The target was the molybdopterin-guanine dinucleotide biosynthesis protein B (MobB) domain-containing protein from a Thermoproteota archaeon.

Target sequence: MLVVSVSGPRGGGKTEVVVAIIRALISRGYRVAAAKKVLKDSIVREKPDTDAGRMEDSGAGTVAMVGRRRSRVTMALAPKTLEELLELLSAGRRVPPDAAVLEGFEHLVKDRPDVIKLVAAHGERDARAHLRGLADPVLGVCVREPVSSQLFTDSGSPVEVFTFDDLKTLAARVVEEAKRLRMLP

Starting minibinder sequence: SEKEKKEIVKIFDLFFDLLISKGIITEENKKKFLAEIEEMAEFFDPDSDSQNTMLSNIVKDHPEDFKASKKEVMAEMHDFLDEYFDEKEKQ

The predicted pose of the binder on its target:
Amino acid sequence: MLVVSVSGPRGGGKTEVVVAIIRALISRGYRVAAAKKVLKDSIVREKPDTDAGRMEDSGAGTVAMVGRRRSRVTMALAPKTLEELLELLSAGRRVPPDAAVLEGFEHLVKDRPDVIKLVAAHGERDARAHLRGLADPVLGVCVREPVSSQLFTDSGSPVEVFTFDDLKTLAARVVEEAKRLRMLP
Amino acid sequence: SEKEKKEIVKIFDLFFDLLISKGIITEENKKKFLAEIEEMAEFFDPDSDSQNTMLSNIVKDHPEDFKASKKEVMAEMHDFLDEYFDEKEKQ
């Protein structure tokens, strides 16, 4: 199973990179799960004036809204490890995903050799700040502003630099690297 | 923002006081670490993912300053952030 993480500051373009990766994986026939680390629980809770909100406010630890073709599930649960997060992303699936694309969760994945790491940043300074402490494999950084210096991981590995005009290229490189590392068939 | 940077520094100020109370770091360590946090805070957000990342960087760079393993220090931060954000949510 491929696990790929995109870290970086708000406004640095994490979501744009994540969406490009998801699109590349889907177009190639892979099953994809995605997760985003949010700032506030209010973003993920059910609205209090709805049926589901009333169920949650009454203490239900899991509330499902089940439609004809879609379900939405709210859980009073916060994964503490990558393994717990991946288990959550596989829940309710007869066939597990081929890939998990993570927006954030930097502290869960930064030391993991079994996760491909990417950074989305404004420029060189915040890119360097978010590269600090990342274990290989680090595929690259995607920056809004040009970078004039070669960037490196903590281990001294060179880091490829992409721009937001290169998102299709970046996403293709994620798939290529995942196959090389035997994270995707 | 400057308000968000102040919140980050406040979180670490309180957390490092907790570690001092447990004998894990010294006041001198705290002063040094807060200076590093203040520099990093410009590039990070006031959320638990960012706080854990910044702490992990400090522990990795200064392992001899902690009288506990990285795993133990990160576990303390996890519990601390849960309490901190629980209390903030009541307001």

All structures and binding changes came from a model's prediction of each variant's interface, and none was measured.

## Mutant 1

Applied to the starting binder, Glu42 to Trp, Asp45 to Trp, Asp49 to Lys and Asn57 to Asp were predicted to be severely detrimental to binding. The mutant could not be placed reliably. The three acids had held the target's Arg125, Arg10 and backbone from Phe105 to His107, respectively. Tryptophan cannot form a salt bridge, and lysine probably suited that backbone poorly, though no single swap could be blamed. The starting design remained the running best.

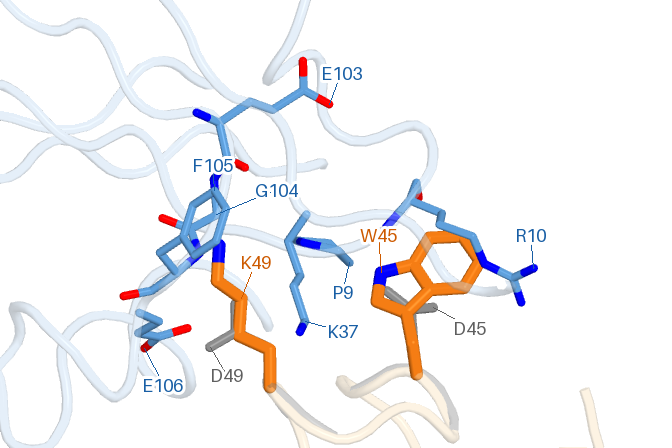
Asp45 to Trp and Asp49 to Lys laid onto the earlier pose, with old side chains gray, new ones orange and target residues, including Arg10, Lys37 and Glu106, blue. In every panel, a dashed line is a polar contact in that particular model; the text goes by what most predictions agree on, which may be fewer bonds.

## Mutant 2

Three swaps were made to the binder: Ser48 to Lys, Thr53 to Val and Ser56 to Asp. The predicted outcome for binding was an improvement. All three lay in helix 3. Val53 extended its packing from the target's Glu106 to His107 and Lys110, while Asp56 gained a salt bridge to Lys110 despite the target's nearby Asp111. Lys48 found no lasting partner, so the other two were the likelier contributors. Elsewhere, binder Lys60 paired with Asp111 and binder Asn57 lost its hydrogen bond to Lys110. This became the running best.

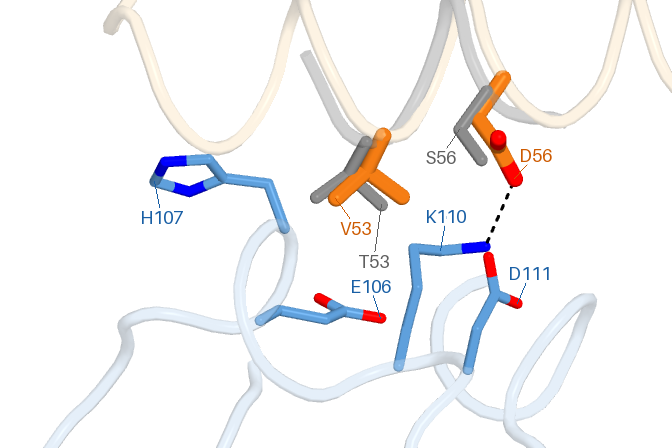
Thr53 to Val and Ser56 to Asp beside target Glu106, His107, Lys110 and Asp111.

## Mutant 3

Glu4 to Ser, Lys70 to Phe and Glu89 to Lys were evaluated together, and the computed call on binding was strongly unfavorable. No dependable complex emerged. The swaps removed side chains that had formed salt bridges with the target's Arg10 and Asp111 and hydrogen bonds to its Asp41 and Ser42 backbone. Losing several outlying tethers at once may have been too much, and the mutant was dropped.

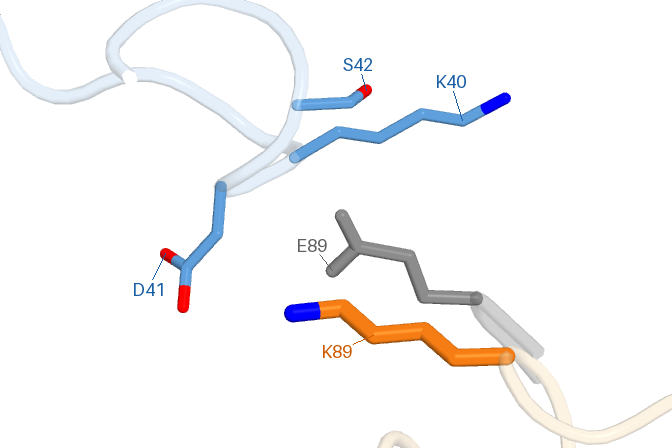
Glu89 to Lys laid onto the earlier pose, near target Lys40, Asp41 and Ser42.

## Mutant 4

Applied to the running best, Asp49 to Leu, Asp56 to Ser and Asn57 to Asp were predicted to harm binding greatly. The binder's position became uncertain. Its Asp49 had hydrogen-bonded to the backbone of target Glu106 and His107, at the start of a helix, where a carboxylate can accept bonds from exposed amides. A leucine side chain cannot do that, and Ser56 also gave up the salt bridge to target Lys110.

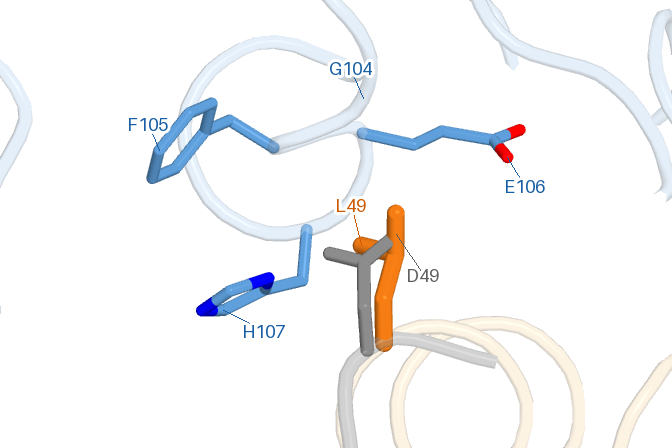
Asp49 to Leu superimposed on the earlier pose, with target Gly104 through His107.

## Mutant 5

The binder received Asp47 to Glu, Asp49 to Asn and Asp56 to Gly, and modelled binding declined steeply. There was no trustworthy pose to inspect. Asn49 kept aspartate's shape without its charge, while Gly56 could not pair with target Lys110 and may have loosened helix 3. Either could have mattered, as could the longer acid at 47, beside target Leu39.

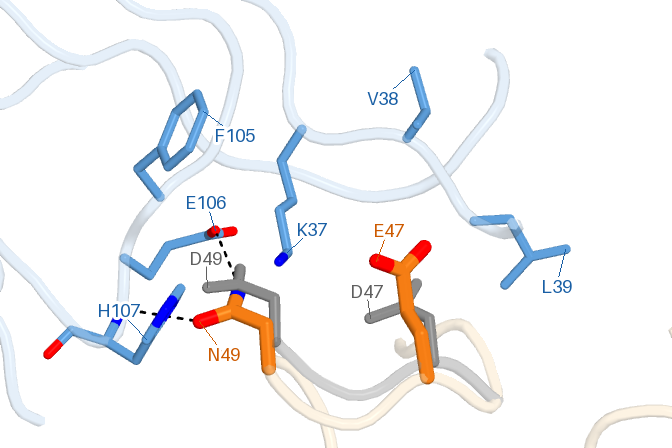
Asp49 to Asn and Asp47 to Glu, with target Lys37, Leu39 and Phe105 through His107.

## Mutant 6

Lys6 to Glu, Asn52 to Leu and Asn57 to Leu were assessed for their effect on binding, and the prediction was favorable. The leucines, both in helix 3, lay against target His107 and Arg132, as the asparagines had. A histidine ring and an arginine stem both offer surface that leucine may cover better. Position 6 stayed off the interface. Although binder Lys70 lost its salt bridge to target Asp111, and binder Val53 its packing against target Lys110, all three swaps were carried forward.

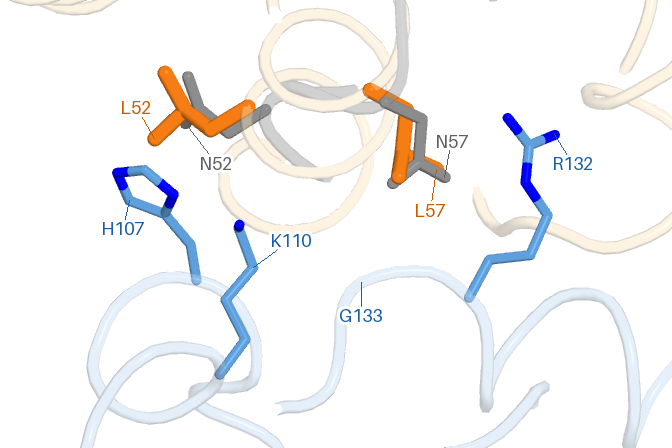
Asn57 to Leu and Asn52 to Leu among target His107, Lys110, Arg132 and Gly133.

## Mutant 7

In the new running best, Phe43 to His, Asp45 to Ser and Val53 to Gly were predicted to be highly detrimental to binding. The model settled on no convincing arrangement. Phe43 had rested on target Arg125, Asp126 and Ala129, Asp45 had engaged target Arg10, and Val53 had covered target Glu106 and His107. A more polar ring and two smaller residues plausibly weakened three patches together.

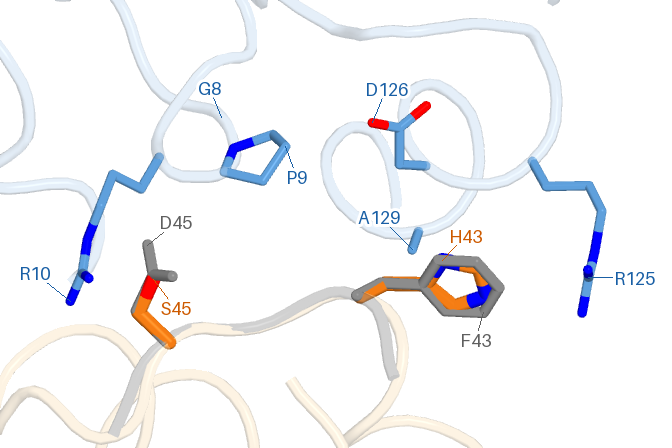
Phe43 to His and Asp45 to Ser laid onto the earlier pose, near target Arg10, Arg125, Asp126 and Ala129.

## Mutant 8

Four swaps were made: Phe44 to Trp, Asp56 to Met, Asp61 to Gly and Glu89 to Ser. The expected result was a large decline in binding. Trp44 kept contact with target His130 but lost Ala129. Met56 lay against target His107 and Lys110 without the salt bridge, Gly61 released target Arg132, and Ser89 no longer reached target Asp41. The added nonpolar contact apparently could not repay those losses.

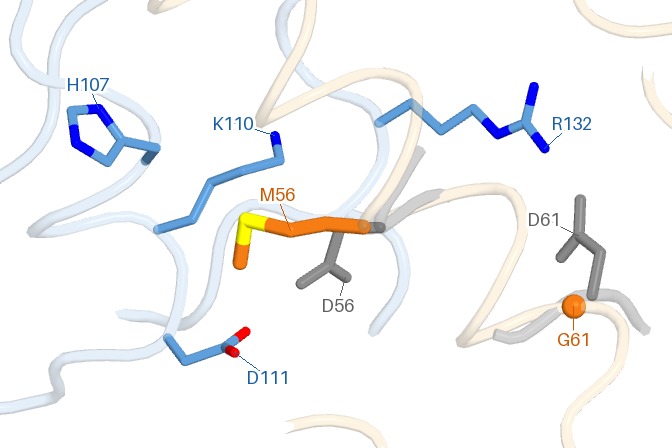
Asp56 to Met and Asp61 to Gly, with target His107, Lys110, Asp111 and Arg132.

## Mutant 9

Leu52 to His, Asp56 to Glu and Glu89 to Arg were evaluated, and the computed verdict on binding was very unfavorable. Without a reliable complex, only the old contacts offered clues. Histidine put a polar ring where leucine had met target His107, and glutamate may have been too long for the pairing with target Lys110. Arginine removed a like-charge pairing with target Asp41, but could not accept a backbone hydrogen bond as glutamate can.

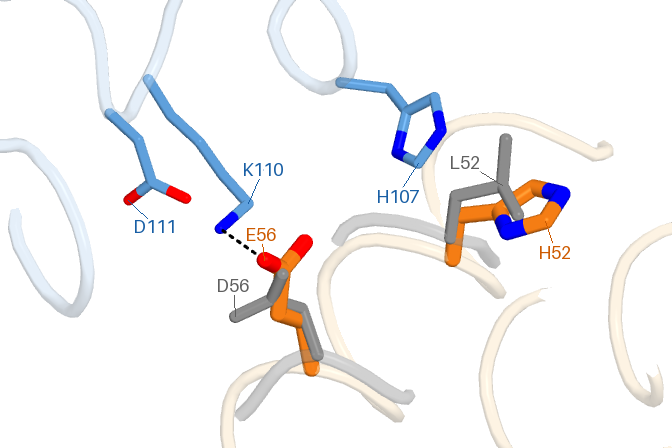
Asp56 to Glu and Leu52 to His beside target His107, Lys110 and Asp111.

## Mutant 10

Applied together, Phe12 to Gln, Leu14 to Lys, Glu27 to Lys and Lys48 to Gln were predicted to benefit binding. Only Gln48 touched the target consistently, hydrogen-bonding to its Lys37, a partner better suited to a neutral amide than to another lysine. Binder Asp82 also gained a salt bridge to target Lys80. The contacts did not reveal what the three swaps in helices 1 and 2 contributed. All four entered the running best.

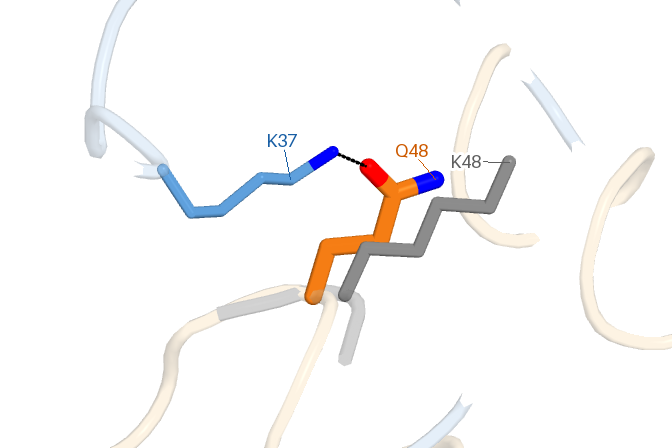
Lys48 to Gln next to target Lys37.

## Mutant 11

The binder was given Phe43 to Leu, Asp61 to Glu, Lys70 to Arg and Glu89 to Tyr, and predicted binding declined. Leu43 retained phenylalanine's partners, and Arg70 paired with target Asp111. However, Glu61 lost target Arg132 despite keeping its charge, and Tyr89 lay against target Leu39 and Lys40 without the hydrogen bond to Asp41. Binder Asp47 and Val53 lost some packing too. Side-chain reach seemed to matter alongside charge.

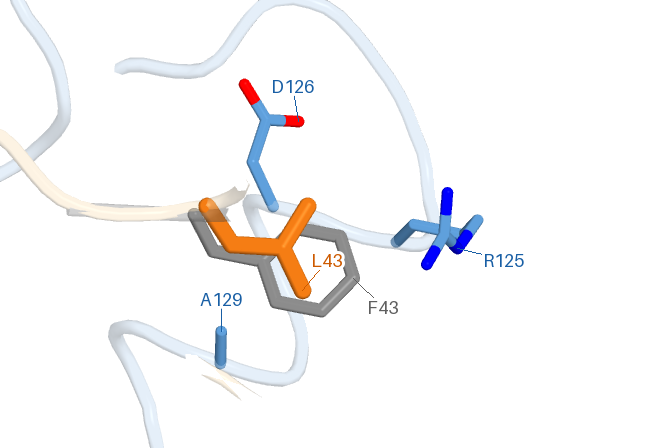
Phe43 to Leu against target Arg125, Asp126 and Ala129.

## Mutant 12

Asp49 to Glu, Val53 to Asp and Glu89 to Gln were assessed, and the modelled effect on binding was strongly unfavorable. The mutant had no well-defined placement. Asp53 introduced a charge where valine had packed against target Glu106, an acid already close to binder residue 49. Repulsion was a reasonable explanation, though the other swaps could have shared the cost.

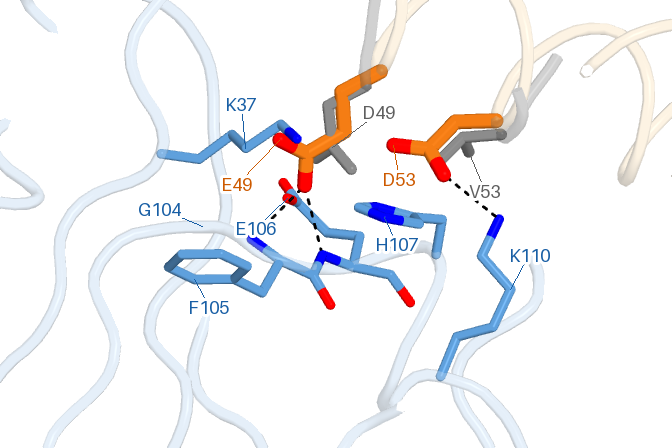
Asp49 to Glu and Val53 to Asp, with target Lys37, Glu106, His107 and Lys110.

## Mutant 13

Applied to the running best, Glu42 to Gln, Phe43 to Tyr and Asp47 to Glu were predicted to be detrimental to binding. Tyr43 and Glu47 preserved their predecessors' contacts, whereas neutral Gln42 lost the salt bridge to target Arg125. That was the clearest candidate for the decline, although an unchanged set of neighbors did not prove the other swaps harmless.

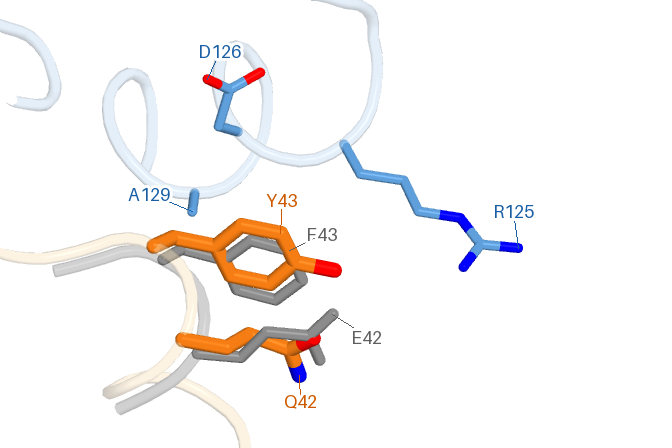
Phe43 to Tyr and Glu42 to Gln beside target Arg125, Asp126 and Ala129.

## Mutant 14

The swaps were Glu42 to Ser, Asp45 to Tyr, Val53 to Ala and Lys70 to Glu. The outcome was a sharp fall in predicted binding. No credible binding mode remained. The acids facing target Arg125 and Arg10 were both gone, and alanine offered less surface to target Glu106 and His107. Any attraction between Glu70 and target Lys110 was apparently insufficient.

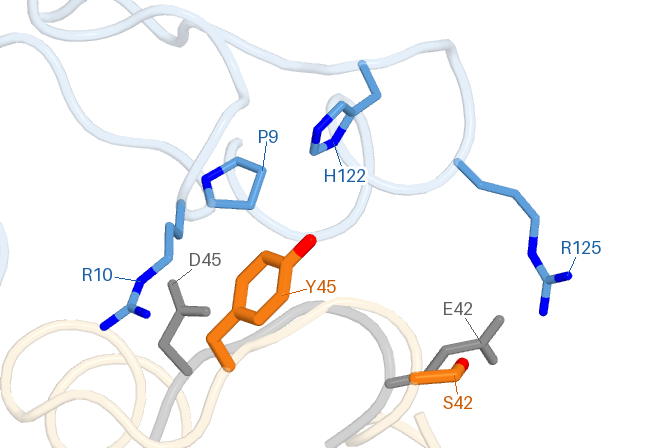
Asp45 to Tyr and Glu42 to Ser, with target Pro9, Arg10, His122 and Arg125.

## Mutant 15

Phe43 to Lys, Lys60 to Leu and Glu89 to Asn were evaluated, and the binding prediction was highly unfavorable. The model could not dock this mutant with confidence. Lys43 replaced a well-packed ring with a positive charge near target Arg125, probably a poor exchange. Lys60 had only grazed the target, while the shorter Asn89 may have missed the backbone of target Asp41.

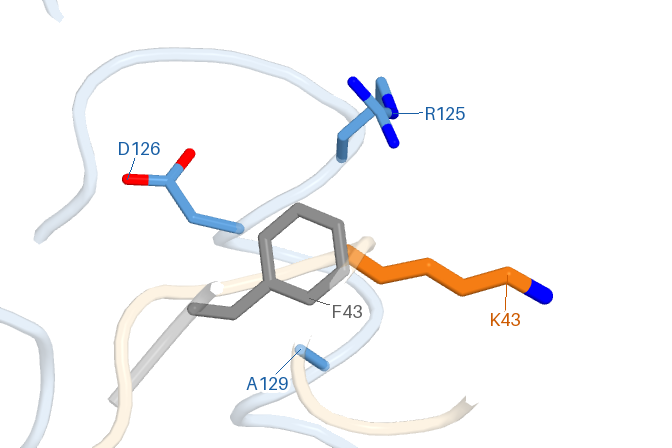
Phe43 to Lys superimposed on the earlier pose, with target Arg125, Asp126 and Ala129.

## Mutant 16

Together, Glu42 to Asp, Phe44 to Tyr and Val53 to Leu were predicted to damage binding severely. Each conservative swap cost a contact. The shorter Asp42 missed target Arg125, Tyr44 traded packing against target Ala129 for a hydrogen bond to its backbone, and Leu53 lost target His107. A new salt bridge from binder Asp49 to target Lys37 did not compensate, suggesting a close fit with little tolerance for reshaping.

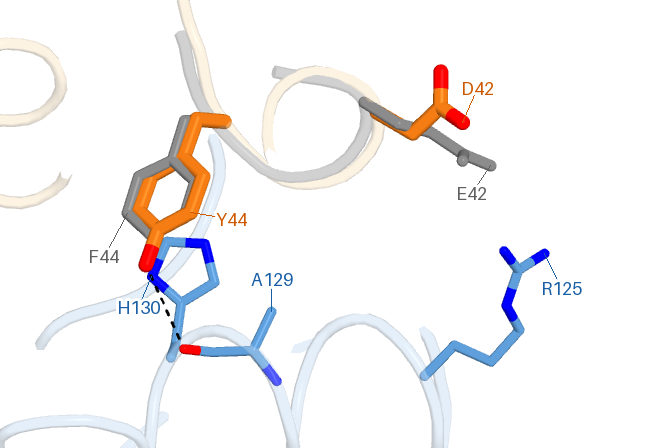
Phe44 to Tyr and Glu42 to Asp near target Arg125, Ala129 and His130.

## Mutant 17

The binder received Phe44 to Leu, Asp61 to Ile and Glu89 to Lys, and computed binding dropped sharply. The resulting pose was too uncertain to interpret. The swaps removed the ring covering target Ala129 and His130 and the acid paired with target Arg132, both plausible losses. As in mutant 3, Lys89 came with other swaps, so its own effect stayed unresolved.

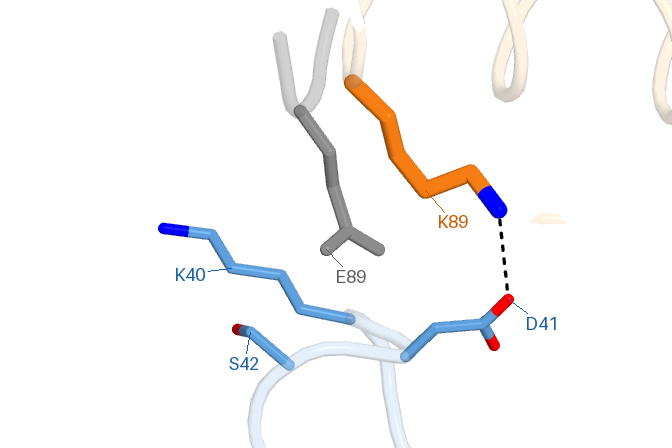
Glu89 to Lys beside target Lys40, Asp41 and Ser42.

## Mutant 18

Glu4 to Phe, Asp45 to Gly and Asp49 to Glu were evaluated, and the predicted effect on binding was unfavorable. Phe4 and Gly45 both let go of target Arg10, and binder Phe44 slipped off target Ala129. Glu49 still hydrogen-bonded to the target backbone at Phe105 and Glu106, though no longer to His107. The longer acid could therefore be accommodated, and losing Arg10 may have contributed to the decline.

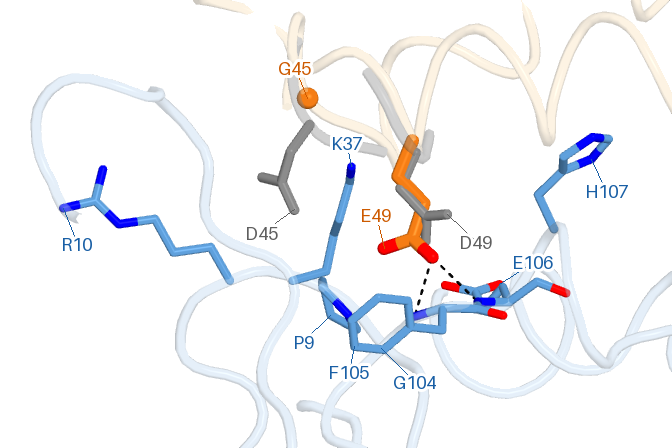
Asp49 to Glu and Asp45 to Gly, with target Arg10, Lys37 and Phe105 through His107.

## The overall best

Mutant 10 was the best design, with a confidently modelled interface and predicted binding far better than the start. It carried Lys6 to Glu, Phe12 to Gln, Leu14 to Lys, Glu27 to Lys, Ser48 to Gln, Asn52 to Leu, Thr53 to Val, Ser56 to Asp and Asn57 to Leu.

Final sequence: SEKEKEEIVKIQDKFFDLLISKGIITKENKKKFLAEIEEMAEFFDPDQDSQLVMLDLIVKDHPEDFKASKKEVMAEMHDFLDEYFDEKEKQ

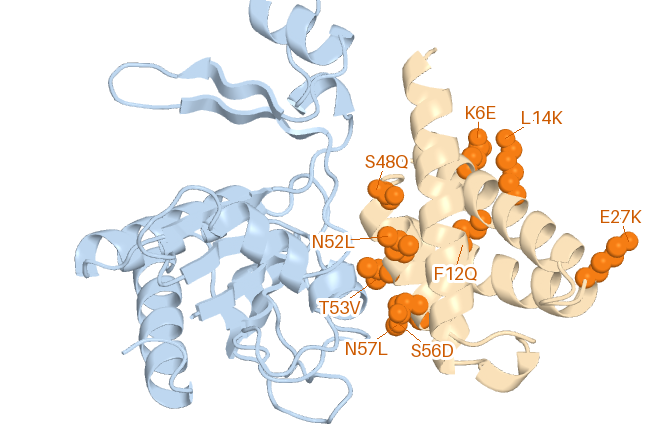
The final complex, with the target pale blue, the binder pale orange and side chains that differ from the start as orange spheres.

## What this target wants

The predictions favored acids of the right length facing the target's basic residues: binder Glu4 and Asp45 at Arg10, Glu42 at Arg125, Asp56 at Lys110, Asp61 at Arg132 and Asp82 at Lys80. They also favored hydrogen-bond acceptors, with binder Asp49 at target Glu106 and His107, Gln48 at target Lys37, and Glu89 at the backbone of target Asp41.

For packing, the preferred binder had Phe43 and Phe44 against the target helix around Ala129, and Leu52, Val53 and Leu57 along its own helix 3. Because swaps always came in groups, each preference remained an inference. The predictions argued against removing or resizing the interface acids, putting charge at binder positions 43 or 53, or replacing either interface phenylalanine, even with a close relative.